The binder covers a mostly helical face of a DUF1798 family protein from Jeotgalibacillus. Aromatic and aliphatic side chains make up the middle of this surface, with polar and charged groups around them. Every complex here is modeled, so structures and binding outcomes alike are predictions, not measurements.

Target sequence: MKPDMILKQTNQLIDITKQADQEYNNRRETKDKGDFYTEVKPFANHAHSILAEWKDAASDYLINQPKKNIHQNQIAATAENIELIVVQCFFPETSYKRFKSYIQSSLYVLEQLSTILKGH

Starting binder, a 66-residue minibinder: HSRRIELVREVLRKYLPEKEWPYYEPYIIELIEAFDDDDDDDDDDDDRDSKIVDKARVLAYRLSNQ

Structure prediction before any mutation:
Amino acid sequence: MKPDMILKQTNQLIDITKQADQEYNNRRETKDKGDFYTEVKPFANHAHSILAEWKDAASDYLINQPKKNIHQNQIAATAENIELIVVQCFFPETSYKRFKSYIQSSLYVLEQLSTILKGH
Amino acid sequence: HSRRIELVREVLRKYLPEKEWPYYEPYIIELIEAFDDDDDDDDDDDDRDSKIVDKARVLAYRLSNQ
Repeated sequence: MKPDMILKQTNQLIDITKQADQEYNNRRETKDKGDFYTEVKPFANHAHSILAEWKDAASDYLINQPKKNIHQNQIAATAENIELIVVQCFFPETSYKRFKSYIQSSLYVLEQLSTILKGH
Repeated sequence: HSRRIELVREVLRKYLPEKEWPYYEPYIIELIEAFDDDDDDDDDDDDRDSKIVDKARVLAYRLSNQ
């Protein structure tokens, strides 16, 4: 995959992570769970389709172009976190501390990768 | 433990068709075994229950796509 496409997908994942953060905040306020088939699945499926390509491509990029501040291990961990985030954000019962930790660590890696790919 | 297995079953019953239950049972056991092997969880049993429920919802999502 070309670096321009990895950058595009990285930015899409930033947007998805921010959308999930806002969804969680809204659900915490309203106390209403998301509908599993009309809300949870479409959002999670969209994220998963991007993650499936991005995970391998971003990892391969960092293996072939080593960087000081980011490592391919962080890509796999971020993909795993986002898979949790996009489901859990629809449930106000999700642990606040754990969810916000997943948001924070995911955005850190995604923003660092976006900056690296822009300077390419 | 059987209590955490029932928590996971309760979550899956909300979202997945009952007719496919024998198919889901091995995945429930796999989740519990992986969860019980994780020693870096919080000491509080209530927090561990919250964590397994969070994971069960993700499992329900994954199974709904099969």

The binder's third helix makes most of the contacts, running from target R98 past L84 and V87 to K41 and N45. Its first helix adds Y15, against target F36. Each mutant is built on and compared with the incumbent, the best design so far.

## S50L

Binder S50, in the third helix, only grazes target E93, S95 and R98. With S50L, predicted binding is essentially unchanged, and the incumbent stays. Leucine merely brushes E93 and R98, and these charged neighbors probably offer it little to bury against.

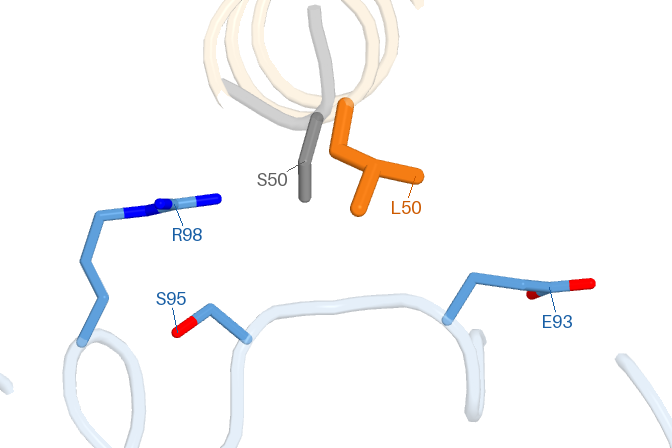
S50L near target E93, S95 and R98, with the old side chain gray, the new one orange and target residues blue. Each close-up shows one of several predicted models, with close polar atoms joined by dashes; a bond that most other predictions lack is treated as absent in the text.

## Y61R+S64D

Binder Y61 lies against target K41, A44, N45 and V87 and hydrogen-bonds to A44 and N45, while S64 touches F36 and hydrogen-bonds to K41. Predicted affinity falls sharply with Y61R+S64D, which is dropped. No reliable pose emerges. Losing the ring or burying a new charge could each be responsible.

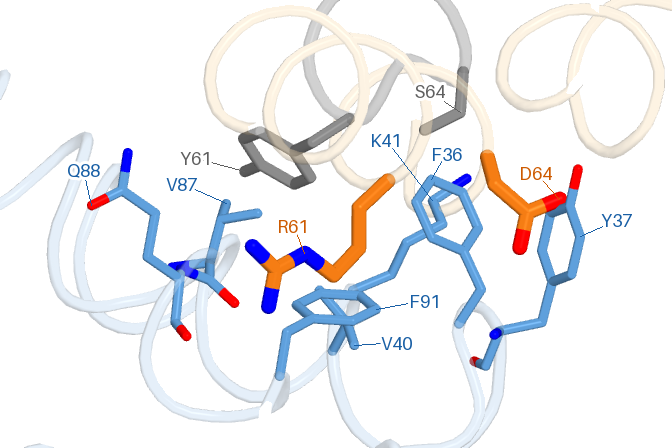
Y61R+S64D laid onto the earlier pose, near target F36, K41 and V87.

## K51Y+R57K

Binder K51 rests on target R98, and R57 lies on F91, close to the like-charged K33. K51Y+R57K gives stronger predicted binding and becomes the incumbent. Y51 still contacts R98, without lysine's positive charge. K57 keeps F91 and forms a salt bridge with target E93, while binder D54 gains a hydrogen bond to the target's S95 backbone. Better charge matching may explain the gain, though neither substitution is isolated.

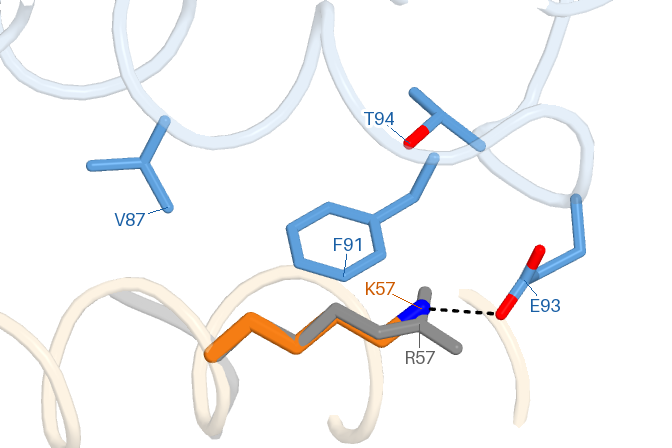
R57K beside target F91, E93 and T94.

## Y15E

Binder Y15 packs against target F36 and F91, with a backbone hydrogen bond to Y37. Y15E makes predicted binding far weaker and is set aside. The model finds no dependable pose, plausibly because a carboxylate is a poor partner for two phenyl rings.

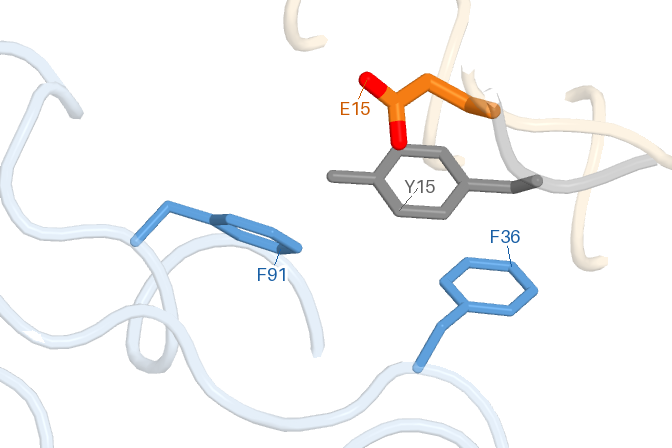
Y15E laid onto the earlier pose, beside target F36 and F91.

## A60M+N65W

Binder A60 sits against target F36, and N65 hydrogen-bonds to K41 and N45. With A60M+N65W, predicted affinity falls steeply, so the incumbent stands. The pose is uncertain. Crowding at F36, loss of the amide's hydrogen bonds, or both could be the cause.

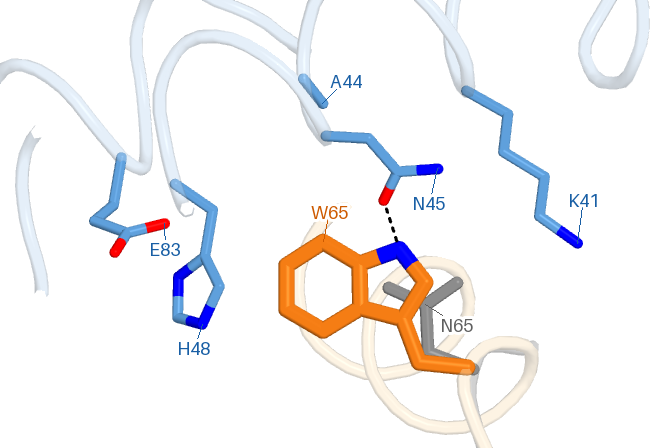
N65W near target K41, N45 and H48.

## D54A

Binder D54 contacts target T94 and hydrogen-bonds to Q88 and the S95 backbone. Predicted binding is weaker for D54A, which is not kept. Alanine only touches Q88, and binder S50 loses a hydrogen bond to target R98. The carboxylate probably helps fasten this target loop.

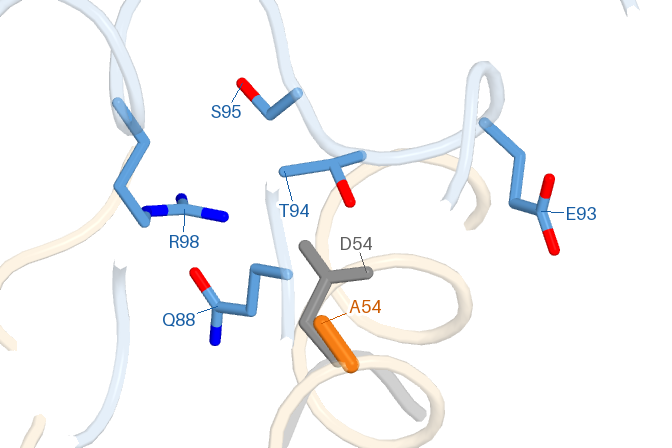
D54A among target Q88, T94, S95 and R98.

## Y15T

Y15T puts a small, neutral residue where the binder's ring meets target F36 and F91. Predicted affinity falls a long way, and tyrosine stays. Again there is no reliable pose. Since threonine fails as glutamate did, the missing ring is a likelier explanation than charge alone.

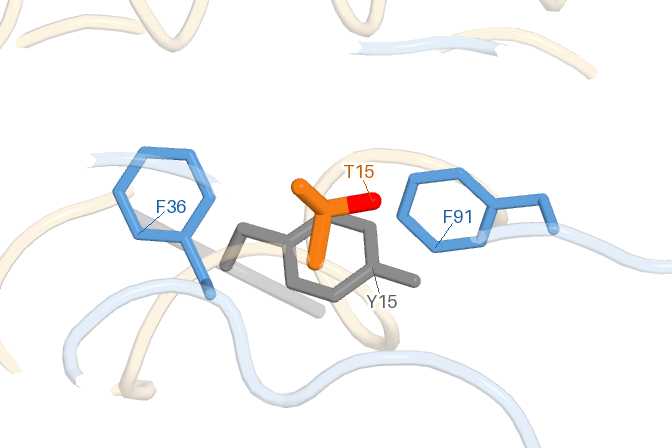
Y15T beside target F36 and F91.

## W21M

Binder W21, in the second helix, has no lasting contact with the target. Predicted affinity rises with W21M, making it the new incumbent. Methionine makes no steady contact either, although binder K55 now reaches target L84. The effect is presumably indirect, and the contacts do not really explain it.

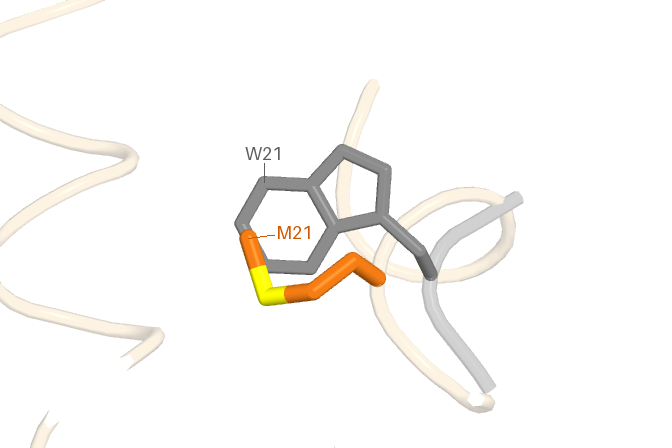
W21M, with no target residue close enough to draw.

## K55D+Y61W

Binder K55 leans on target L84, while Y61 covers K41, A44, N45 and V87. Predicted binding is stronger with K55D+Y61W, and both substitutions are carried forward.

W61 hydrogen-bonds to target N45 and extends its packing to F36, H48 and E83. D55 hydrogen-bonds to Q88 and takes over the R98 salt bridge from binder D47 and D54. Binder S50 switches its hydrogen bond from target R98 to S95, while Y51 gains packing on S95 and a backbone hydrogen bond to R98. The broader ring and the charge reversal are both plausible contributors.

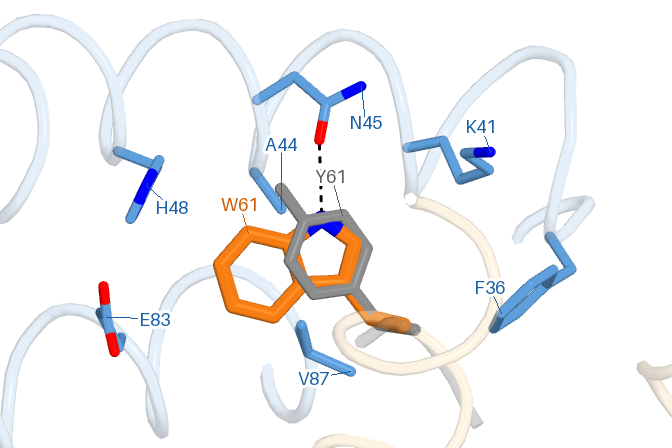
Y61W among target F36, K41, A44, N45, H48, E83 and V87.

## A60F

A60F enlarges the binder's methyl group facing target F36 to an aromatic side chain. Predicted binding is much weaker, and alanine is retained. F60 still touches F36, but binder Y15 loses its hydrogen bond to target Y37, and S64 its packing on F36 and K41. The ring probably wedges the surfaces apart, which would also fit the earlier mutant containing A60M.

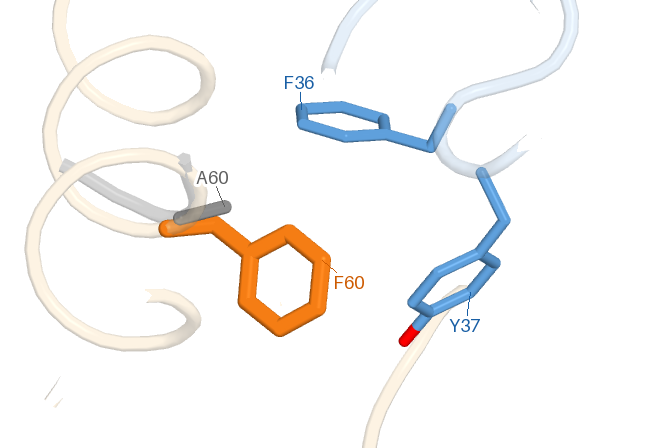
A60F beside target F36 and Y37.

## E30K

Binder E30, in the second helix, makes no steady target contact. E30K leaves predicted affinity about level and is not adopted. Lysine also stays clear of the target, so the charge here seems to matter little.

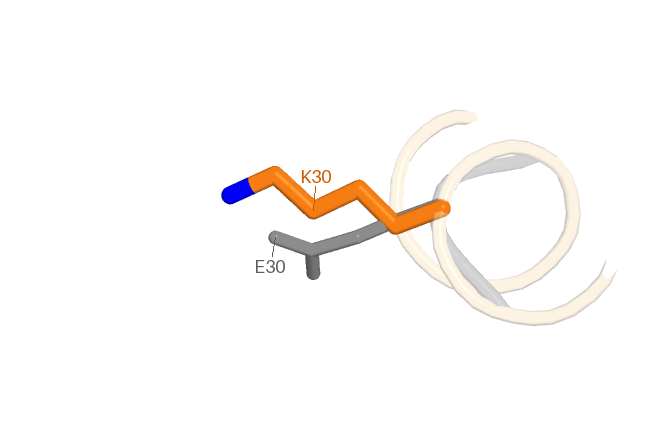
E30K, with no target residue within drawing range.

## F35I+V58L

Binder F35 skims target R98, and V58 nestles against L84, V87 and Q88. Predicted affinity falls with F35I+V58L, so the incumbent holds. I35 has no steady contact, and L58 trades V87 and Q88 for E83. Binder S50 and D54 return to target R98, while S50 and Y51 let go of S95 and Y51 loses its hydrogen bond to R98. Leucine may fit less snugly than valine, but its effect is not isolated.

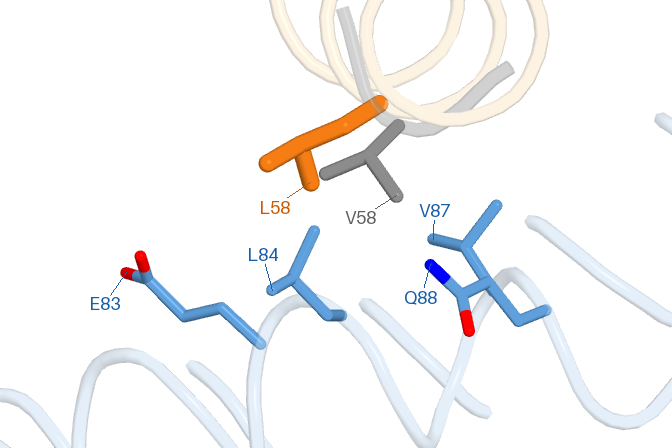
V58L among target E83, L84, V87 and Q88.

## Y15E+R62M

Binder Y15 lies on target F36 and F91, and R62 forms a salt bridge with E83. Y15E+R62M yields far weaker predicted binding and is discarded. The binder adopts a different pose, with E15 out of contact and M62 at target K33 and E93. Y15E was already very damaging alone, so this says little about R62.

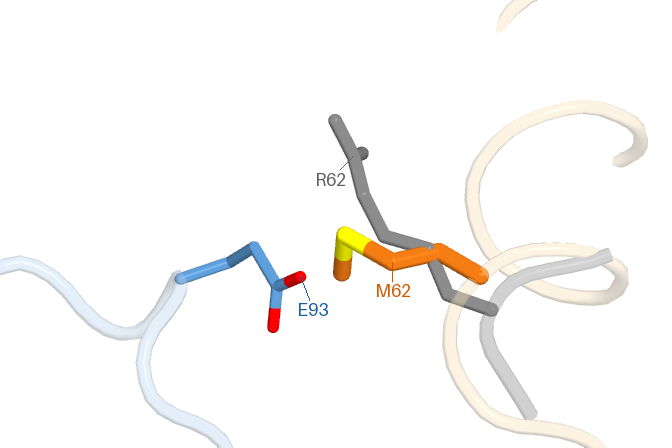
R62M near target E93, with the old binder laid onto the new pose.

## F35L+D55E

Binder F35 lightly touches target R98, while D55 bonds to both Q88 and R98. Predicted binding holds roughly steady with F35L+D55E, and the incumbent remains. L35 is out of contact, and E55 only grazes target L84, Q88 and Y102. Binder S50, Y51 and D54 rearrange as in F35I+V58L. D54 may compensate by resuming the R98 salt bridge, and the rearrangement itself appears to cost little.

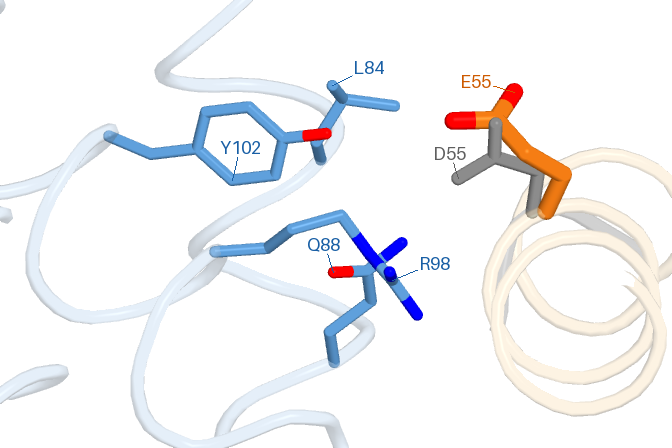
D55E near target L84, Q88, R98 and Y102.

## V58I+S64N

Binder V58 contacts target L84, V87 and Q88, and S64 sits against F36 and K41. Predicted affinity falls heavily for V58I+S64N, which goes no further. No trustworthy pose is found. Both side chains grow, so crowding is plausible at either site.

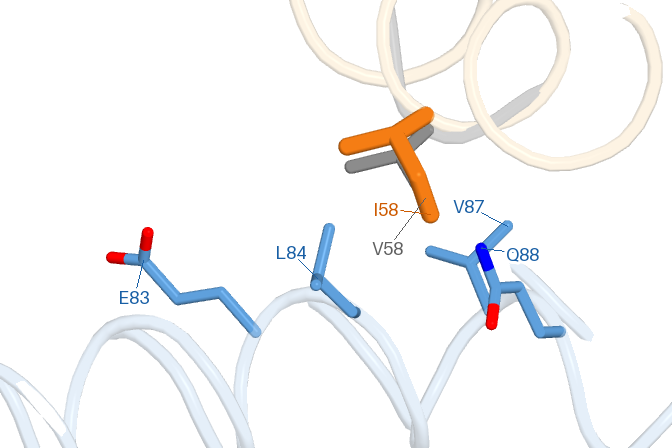
V58I beside target E83, L84, V87 and Q88.

## Y15F+D55Y

Binder Y15 meets target F36, Y37 and F91, while D55 engages Q88 and R98. With Y15F+D55Y, predicted binding is weaker, and neither substitution is kept. F15 preserves tyrosine's contacts. Y55 turns to target E80 and L84, and binder S50, Y51 and D54 rearrange as before. That casts suspicion on position 55, without clearing Y15F.

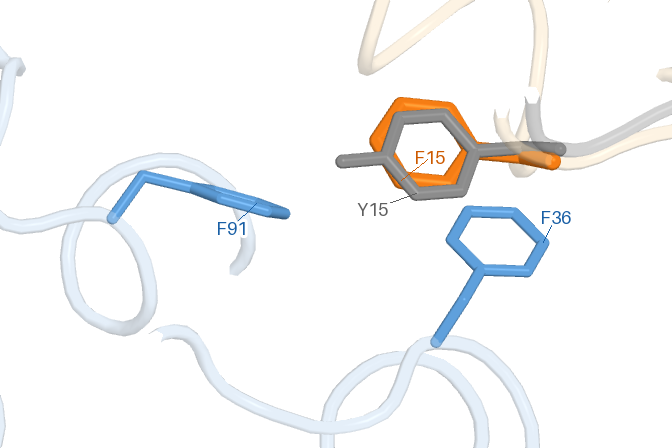
Y15F against target F36 and F91.

## Y51F

Binder Y51 lies against target S95 and R98, with a backbone hydrogen bond to R98. Y51F leaves predicted affinity much the same, so tyrosine stays. Phenylalanine keeps all these contacts, suggesting that the hydroxyl is dispensable.

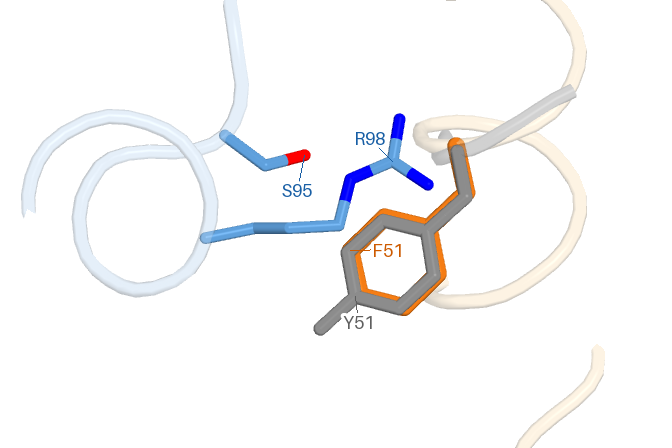
Y51F beside target S95 and R98.

## What this target wants

The best design carries W21M+K51Y+K55D+R57K+Y61W. Its predicted binding is far stronger than the starting binder's, and its interface is modeled with confidence.

Final sequence: HSRRIELVREVLRKYLPEKEMPYYEPYIIELIEAFDDDDDDDDDDDDRDSYIVDDAKVLAWRLSNQ

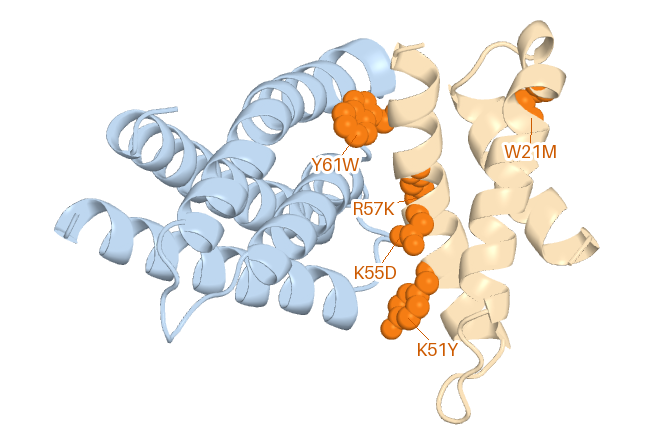
The whole final complex, target pale blue and binder pale orange, with side chains that differ from the start as orange spheres.

The predictions favor a ring at binder position 15 against target F36 and F91, and a broad aromatic at 61, tryptophan in the best design, spanning A44 and V87. Around them, compact binder residues fare best: A60 against target F36, V58 against L84 and V87, and S64 against K41, although the evidence for the last two comes from paired substitutions.

Along the polar edge, the models favor aspartate at binder 54 for the target's S95 loop, and tyrosine or phenylalanine at 51 against R98. An acid at 55 and lysine at 57, near target E93, belong to improved pairs. Binder R62 and N65 supply partners for target E83, K41 and N45, but neither is tested alone. Methionine at binder 21 helps for reasons that remain unclear.

The predictions argue most clearly against removing the ring at binder 15, adding bulk at 60 and stripping the carboxylate from 54.